# Mutating a nanobody against a CsbD family protein

The target, a CsbD family protein from Gammaproteobacteria: MKLHQPQTHVSHTPLKHKKSWKDQVATAKFAWGLLTENELLKINGHHHKLAALIQQRYQISSEKAKKQVQYFFDNY

The starting nanobody (VHH): QVQLQESGGGLVQAGGSLRLSCAASGRDSGMYRDGWYRQAPGKERELVATIVLMDFEYYADSVRGRFTIARDNAKNTVYLQMNSLNPEDTAVYYCNAEKLSIRTGRTSDYWGQGTQVTVSS

Predicted structure:
């Protein structure tokens, strides 16, 4: 999100632009090979939606899926 | 350049267990998908299990619930624990590391030489 007016989720102090989710999809597809590119694009960077998809597709607990998502966004 | 060396193969009776190891050297920073593949005589190589990052695991349906993949980053080693083996698991098992270069999006593929697993009835 560009900082040229007040924002509800980002302070007016300039922050380093974070990656667009579109730029991370290829890396996410590599990390979670069972997910399709189309599914990942629809996530639109929402951690909660990604965790839910991972939980369903990989048949793992919500807690484990959330930890995987957190790790991914913290490192990539 | 990544080099992979498998060990732990051998002959085992049906119902038995084996643990395969894949020691890696030359790994750099990057995202790796580590995995085990197998090839039985006259068949194509097939995926058995993969692990990405800390614990992003995938298993082929034929081994699900019987095999477990694990990675020990301190030892740069990937393991495949194989339980409840049956003769259909007989194959040469290969470890593989696929690296994604985040900056370029390119992948590189590295293979071990393979280790034989034979399950007798």
């Amino acid at each position: 999100m560009k900082l040229h007016q007040p924002q509800t989720h980002v302070s007016h102090t300039p922050l380093k632009h974070k990656k667009s989710w579109k730029d991370q999809v290829a890396t996410a597809k590599f990390a979670w090979g069972l997910l399709t590119e189309n599914e990942l694009l629809k996530i639109n960077g929402h951690h909660h939606k990604l965790a839910a998809l991972i939980q369903q597709r990989y048949q793992i607990s919500s807690e484990k899926a959330k930890k995987q998502v957190q790790y991914f966004f913290d490192n990539y | 350049q990544v080099q992979l060396q498998e060990s732990g193969g051998g002959l085992v009776q049906a119902g038995g267990s084996l643990r395969l190891s894949c020691a890696a050297s030359g790994r750099d920073s990057g995202m790796y998908r580590d995995g085990w593949y197998r090839q039985a005589p006259g068949k194509e190589r097939e995926l058995v299990a993969t692990i990405v990052l800390m614990d992003f695991e995938y298993y082929a349906d034929s081994v699900r619930g019987r095999f477990t993949i694990a990675r020990d980053n301190a030892k740069n080693t990937v393991y495949l624990q194989m339980n409840s083996l049956n003769p259909e698991d007989t194959a040469v098992y290969y470890c593989n590391a696929e690296k994604l270069s985040i900056r370029t999006g390119r992948t590189s593929d590295y293979w071990g030489q393979g280790t034989q697993v034979t399950v007798s009835s």

The site on the target combined a helical patch (Thr27, Phe30, Ala31), the adjoining loop (Trp32, Leu34), further helical residues (Lys64, Gln68, Tyr71) and the terminal Tyr76. The nanobody's CDR1 and CDR3 gathered around target Phe30, while CDR2 reached from target Ala31 across to Lys64 and Tyr71.

All structures and binding effects here were predicted by computer, and none was measured. Each trial was compared with the parent, meaning the best design up to that point. Mutations always refer to the binder, and both chains are numbered sequentially, without an antibody numbering scheme.

## Trial 1: p.Asp55Gln/p.Phe56Tyr

Under these two CDR2 mutations, predicted affinity went down. Binder Asp55 had formed a salt bridge with target Lys64 and a backbone hydrogen bond to Gln68, whereas neutral glutamine only rested against Gln68. Binder Phe56 had sat against target Ala31, Trp32 and Gln68, but tyrosine just grazed Ala31 and Gln68. Either the lost charge pair or the looser ring could have been responsible.

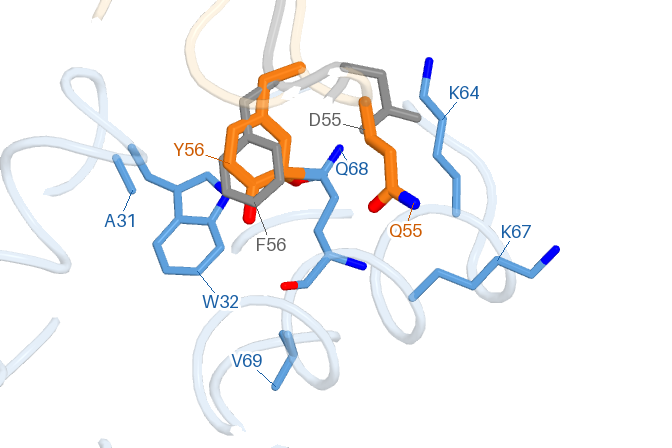
The p.Asp55Gln/p.Phe56Tyr positions near target Ala31, Trp32, Lys64 and Gln68, with old side chains gray, new ones orange and target residues blue. Here and below, any dashes link polar atoms that lie close in one sampled model; the text counts only contacts that most of the models share.

## Trial 2: p.Tyr32Phe/p.Leu53Ile

This variant was predicted to be affinity-reducing. Binder position 32 in CDR1 was peripheral with either ring. In CDR2, Leu53 had lain against target Tyr71 and Tyr76, while isoleucine hardly reached Tyr71, perhaps because it branches closer to the backbone. Binder Val52 and Phe56 also left target Ala31, and new contacts elsewhere in CDR2 apparently did not compensate.

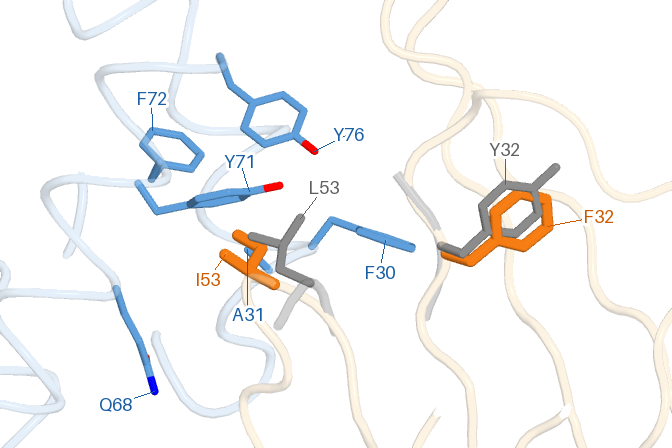
The p.Tyr32Phe/p.Leu53Ile positions with target Phe30, Tyr71 and Tyr76.

## Trial 3: p.Gly30Lys/p.Ile102Tyr

In the model, this pair left the binder no better or worse at binding. Lysine in CDR1 found no stable partner. In CDR3, Ile102 had leaned on target Tyr76, and its replacement only skimmed Thr27, suggesting that the original contact was dispensable. The parent was retained.

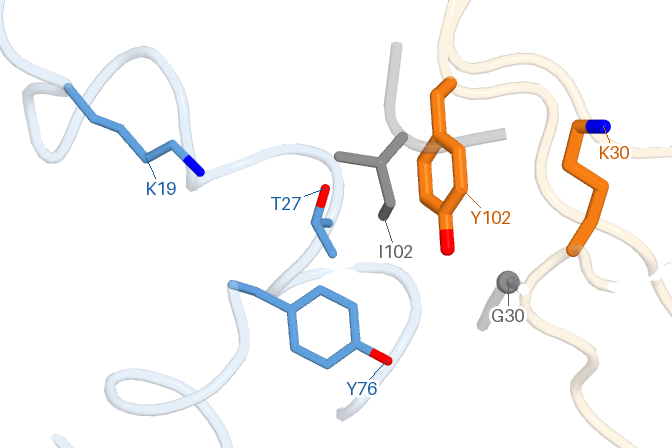
The p.Gly30Lys/p.Ile102Tyr positions with target Lys19, Thr27 and Tyr76.

## Trial 4: p.Glu98Arg/p.Ile102Val

With these CDR3 mutations, computed affinity held steady. Arginine lay against target Phe30 as glutamate had, so that contact seemed to depend little on charge. The shorter valine lost target Tyr76, again with no net cost. Neither mutation was carried forward.

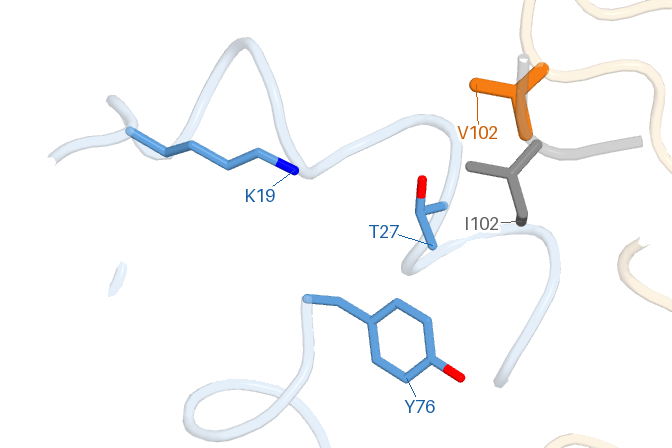
The p.Ile102Val position with target Lys19, Thr27 and Tyr76.

## Trial 5: p.Met31Gln/p.Leu53Gly

This combination was strongly affinity-reducing in the prediction. Binder Met31 in CDR1 had spanned target Thr27, Phe30, Ala31 and Tyr76, and Leu53 had covered Tyr71 and Tyr76. The variant could not be placed reliably, so its contacts were unknown. Making one side chain polar and removing the other plausibly took away much of the hydrophobic interface.

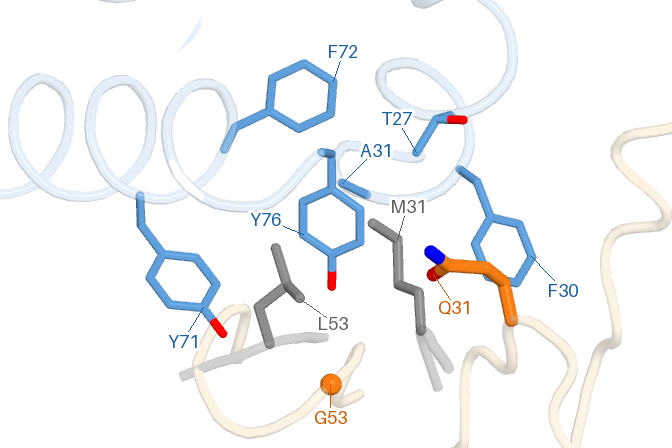
The p.Met31Gln/p.Leu53Gly positions with target Phe30, Ala31, Tyr71 and Tyr76.

## Trial 6: p.Phe56Trp/p.Gly105Lys

In the model, these mutations left the binder better at binding, and the variant became the parent. Tryptophan preserved the phenylalanine's contacts with target Ala31, Trp32 and Gln68, and its larger ring also reached Tyr71. In CDR3, lysine hydrogen-bonded to target Thr27, where glycine had offered no lasting contact.

Binder Met31 let go of target Thr27, but framework Asp61 gained a hydrogen bond to target Gln59 and framework Arg64 settled against the same residue. The wider footprint probably helped, though neither mutation could be credited alone.

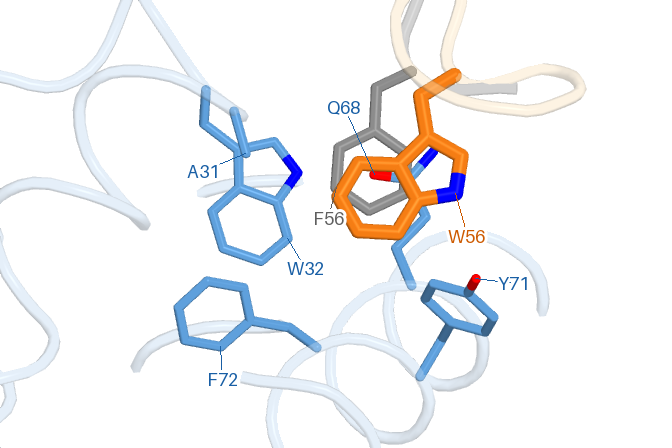
The p.Phe56Trp position with target Ala31, Trp32, Gln68 and Tyr71.

## Trial 7: p.Met31Arg/p.Tyr32Arg

Under this CDR1 pair, predicted affinity fell sharply. Binder Met31 had fitted against target Phe30, Ala31 and Tyr76, whereas arginine only brushed the two aromatics. Binder Ile102 lost target Tyr76 too. Position 32 stayed marginal, so the likelier cause was replacing methionine with a charged group on a nonpolar patch.

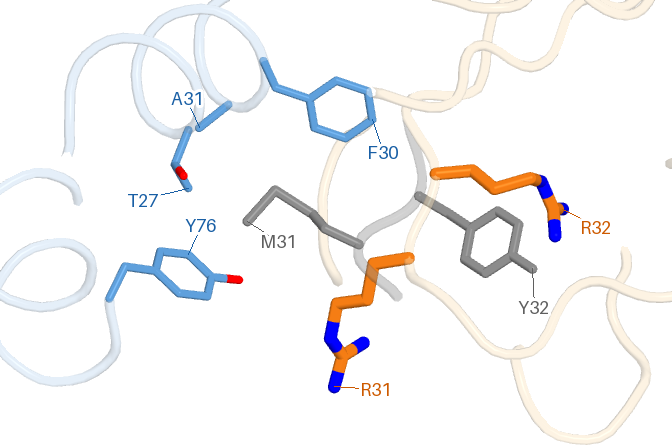
The p.Met31Arg/p.Tyr32Arg positions with target Thr27, Phe30, Ala31 and Tyr76.

## Trial 8: p.Tyr32Lys/p.Lys99Tyr

This variant was predicted to be affinity-enhancing and replaced the parent. Binder positions 32 (CDR1) and 99 (CDR3) made only glancing contact with target Phe30 before and after, so the contacts did not explain the gain. Tolerance of a positive charge at 32 did add to the suspicion that position 31 had caused the loss in trial 7.

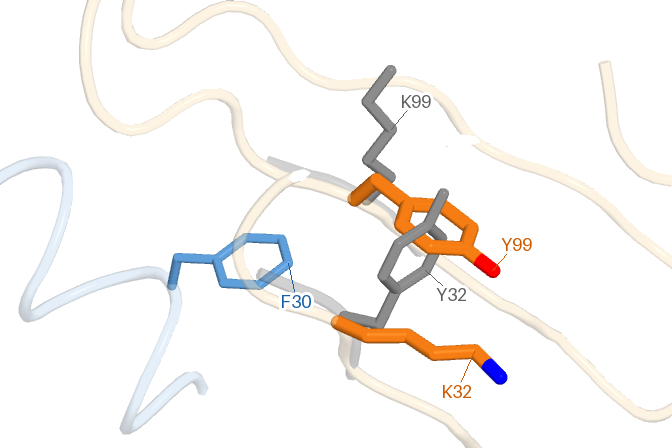
The p.Tyr32Lys/p.Lys99Tyr positions with target Phe30.

## Trial 9: p.Tyr58Asp/p.Leu100Trp

The modelled binder appeared much worse at binding with these mutations. In CDR3, tryptophan kept leucine's contacts with target Thr27 and Phe30, adding Ala26 and a hydrogen bond to Thr27. In CDR2, aspartate still touched target Leu34 and Tyr58, but offered that nonpolar surface a charge in place of a ring. Both framework contacts with target Gln59 disappeared, as did binder Lys105's bond to Thr27. Local gains at one position did not guarantee a better interface.

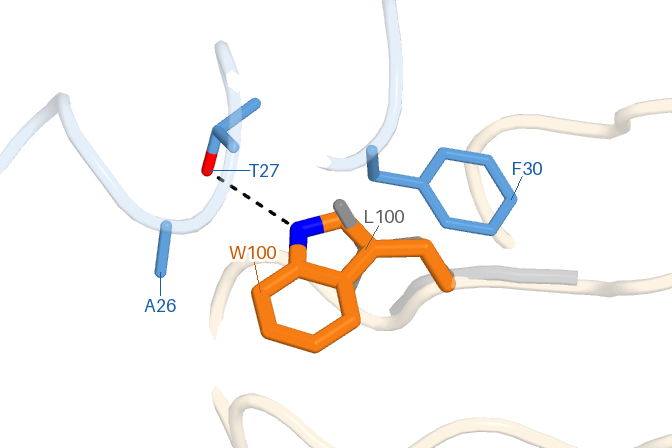
The p.Leu100Trp position with target Ala26, Thr27 and Phe30.

## Trial 10: p.Arg33Met/p.Thr107Ile

Here, computed affinity dropped steeply. Binder Arg33 in CDR1 had both lain against target Phe30 and hydrogen-bonded to its backbone. Methionine kept the packing, but its side chain had no donor for the bond, a likely source of the loss. In CDR3, isoleucine touched target Phe30 as threonine had, while framework Arg64 came off target Gln59.

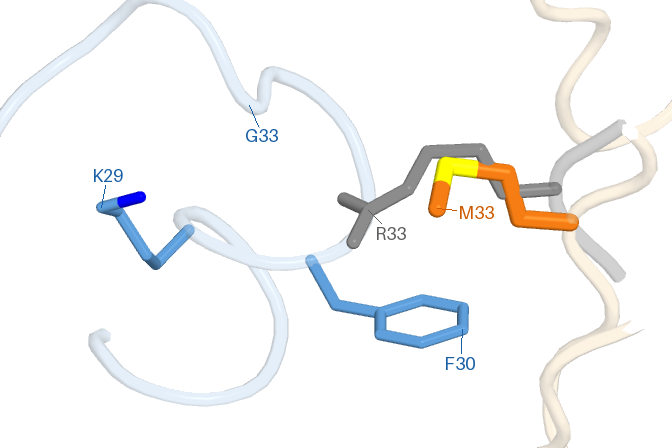
The p.Arg33Met position with target Lys29, Phe30 and Gly33.

## Trial 11: p.Tyr58Lys/p.Leu100Phe

This pair was affinity-reducing in the prediction. Phenylalanine added target Ala26 to leucine's contacts, and lysine remained against target Leu34 and Tyr58. As in trial 9, the framework lost target Gln59 and binder Lys105 lost its bond to Thr27. Both trials had combined a charge at binder position 58 with a ring at 100, leaving the cause unresolved.

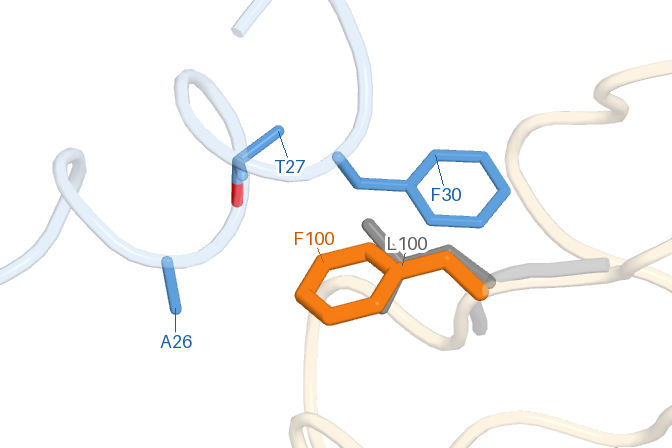
The p.Leu100Phe position with target Ala26, Thr27 and Phe30.

## Trial 12: p.Arg33Phe/p.Trp56Ser

In the model, these mutations left the binder far worse at binding, with no dependable bound arrangement. Phenylalanine could not supply arginine's hydrogen bond to the backbone of target Phe30, and serine was presumably too small to bridge target Ala31, Trp32, Gln68 and Tyr71. Either loss might have been enough.

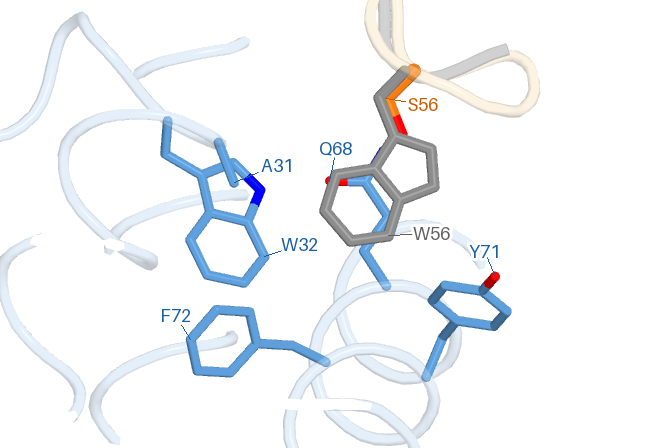
The p.Trp56Ser position, with the variant overlaid on the parent's pose, near target Ala31, Trp32, Gln68 and Tyr71.

## Trial 13: p.Leu53Ala/p.Thr107Ile

Under these mutations, predicted affinity declined. Alanine scarcely reached target Tyr71, which leucine had covered, although binder Trp56 picked up target Phe72. Isoleucine again stayed on target Phe30, and framework Arg64 again lost target Gln59. The result fitted a need for leucine's reach at 53. Because Ile107 was shared with trial 10, the steeper fall there pointed toward Met33.

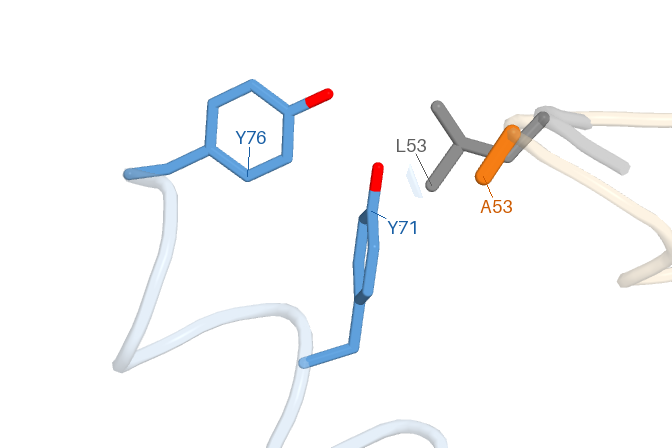
The p.Leu53Ala position with target Tyr71 and Tyr76.

## Trial 14: p.Glu98Gly/p.Lys105Arg

This CDR3 variant was predicted to be severely affinity-reducing. Binder Glu98 had rested on target Phe30, and Lys105 had touched Ala26 and bonded to Thr27. Neither replacement held a contact, and the binder shifted. Its Tyr58 found hydrogen bonds to target Trp32 and Gln68, but its Met31 lost target Phe30, Ala31 and Tyr76. Glycine may have loosened the loop, though arginine's share could not be separated.

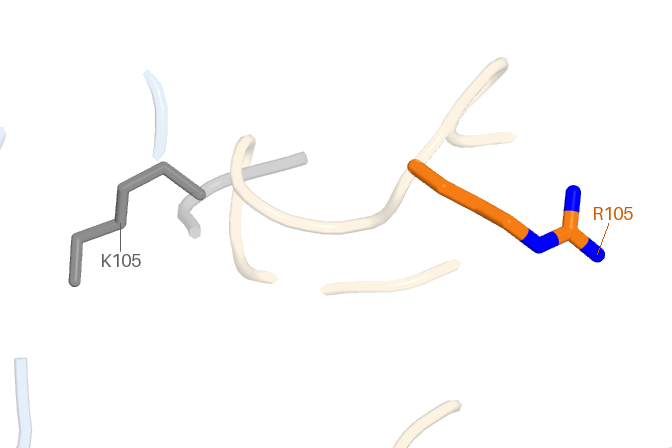
The p.Lys105Arg position, with the parent overlaid on the new pose and no target residue near enough to draw.

## Trial 15: p.Arg33Lys/p.Leu100Phe

The modelled binder appeared to bind about as well with this pair, and the parent stayed. Lysine reproduced arginine's packing and backbone hydrogen bond at target Phe30, supporting the need for a long donor at 33. Phenylalanine again added target Ala26, while binder Lys105 lost its bond to Thr27. Since Phe100 was tolerated here, Lys58 became the likelier culprit in trial 11.

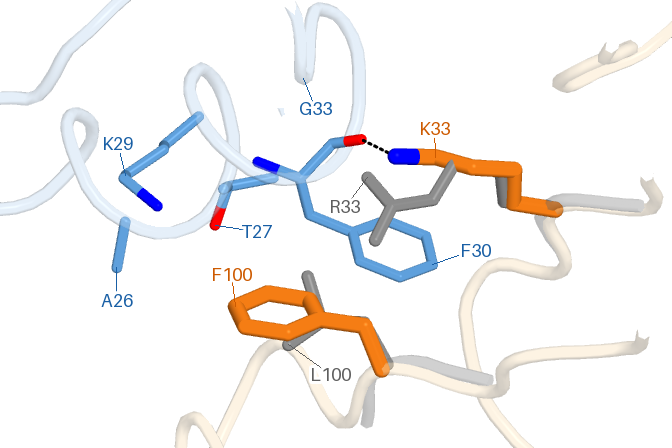
The p.Arg33Lys/p.Leu100Phe positions with target Ala26, Thr27, Lys29 and Phe30.

## Trial 16: p.Arg33Leu/p.Lys105His

With these mutations, computed affinity went down heavily, and no trustworthy placement emerged. Leucine, like methionine and phenylalanine, lacked a side-chain donor for the backbone of target Phe30. The shorter, mostly neutral histidine may also have been a poor substitute for lysine beside target Ala26 and Thr27.

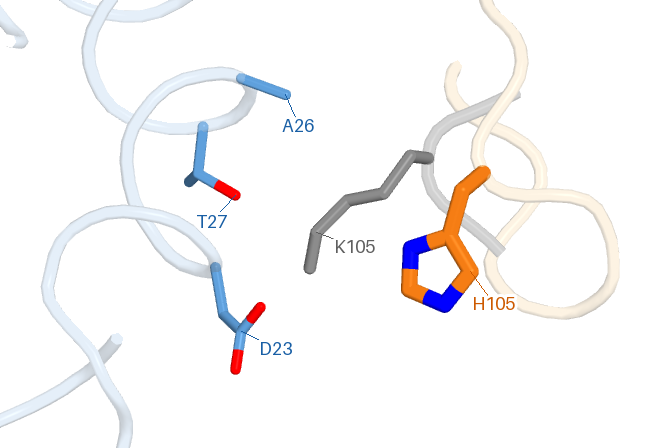
The p.Lys105His position, with the variant overlaid on the parent's pose, near target Asp23, Ala26 and Thr27.

## Trial 17: p.Gly30Ser/p.Leu100Tyr

This variant was affinity-enhancing in the prediction and became the parent. Serine only grazed target Tyr76, where glycine had no steady contact. Tyrosine covered target Ala26, Thr27 and Phe30, as phenylalanine had, but also hydrogen-bonded to both the backbone and side chain of Thr27. Binder Lys105 gave up its own bond to that residue. The tyrosine hydroxyl was a plausible source of the gain, although serine's contribution was not isolated.

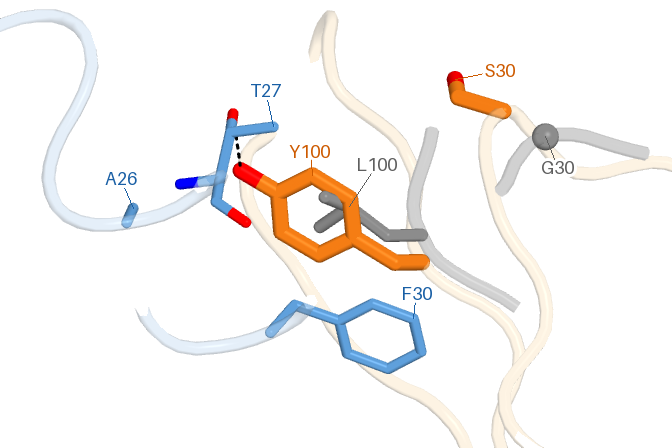
The p.Gly30Ser/p.Leu100Tyr positions with target Ala26, Thr27 and Phe30.

## Trial 18: p.Trp56Asn/p.Tyr58Lys

In the model, this CDR2 pair left the binder much worse at binding. Asparagine bonded to the backbone of target Ala31 and touched Gln68, but gave up Trp32 and Tyr71. Lysine lost target Leu34 and Tyr58, the framework lost target Gln59, and binder Tyr100 lost a bond to target Thr27. New packing by binder Met31 and Val52 apparently could not replace two broad aromatic surfaces.

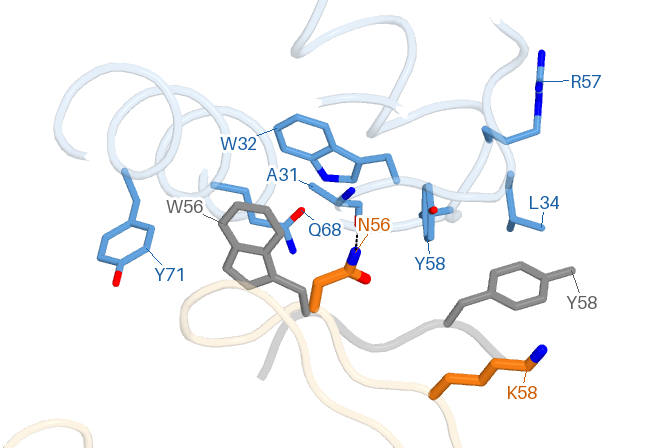
The p.Trp56Asn/p.Tyr58Lys positions with target Ala31, Trp32, Leu34, Tyr58, Gln68 and Tyr71.

## Trial 19: p.Tyr58Arg/p.Tyr100Lys

Under these mutations, predicted affinity fell a long way, and the complex could not be modelled with confidence. One binder tyrosine had covered target Leu34 and Tyr58, and the other had packed and hydrogen-bonded around target Thr27. Flexible, charged side chains probably suited these surfaces poorly.

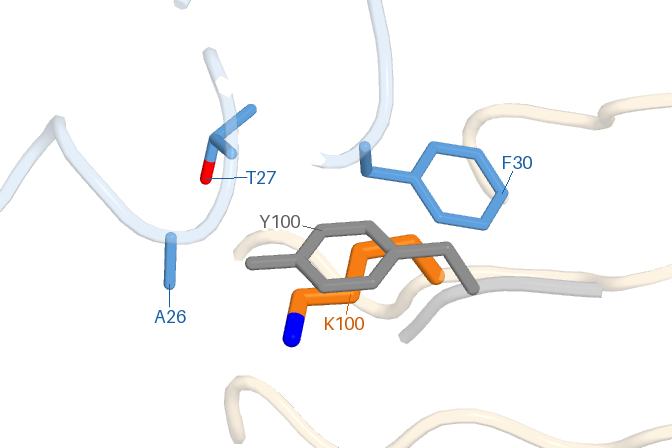
The p.Tyr100Lys position with target Ala26, Thr27 and Phe30.

## The resulting design and the target's preferences

The best design came from trial 17: QVQLQESGGGLVQAGGSLRLSCAASGRDSSMKRDGWYRQAPGKERELVATIVLMDWEYYADSVRGRFTIARDNAKNTVYLQMNSLNPEDTAVYYCNAEYYSIRTKRTSDYWGQGTQVTVSS

It carried p.Gly30Ser/p.Tyr32Lys/p.Phe56Trp/p.Lys99Tyr/p.Leu100Tyr/p.Gly105Lys. Its interface was modelled with confidence, and its predicted binding was far better than that of the starting nanobody.

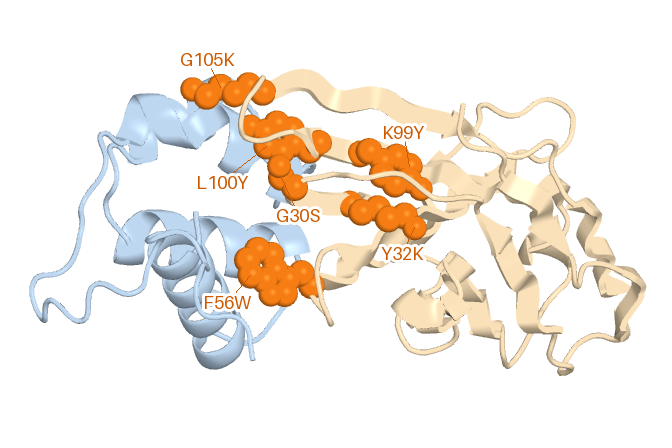
The whole final complex, with the target pale blue, the binder pale orange and side chains that differ from the start as orange spheres.

The predictions favored a binder built around target Phe30. That meant hydrophobic methionine at binder position 31, a long donor (arginine or lysine) at 33 for the target backbone, and probably a side chain at 98, where either charge was tolerated. In CDR3, they favored Tyr100, combining packing with hydrogen bonds to target Thr27, alongside Lys105, which ended up against target Ala26 and bonded to the backbone of Asp23.

In CDR2, the predictions favored leucine at 53 against target Tyr71, tryptophan at 56 across target Ala31, Trp32, Gln68 and Tyr71, and tyrosine at 58 over target Leu34 and Tyr58, with the framework reaching target Gln59. Binder positions 30, 32 and 102 looked more permissive.

Because mutations came in pairs, each preference remained an inference. The predictions consistently disfavored polar or charged replacements at binder position 31, nonpolar residues at 33, shorter or beta-branched side chains at 53, small polar residues at 56 and either charge at 58.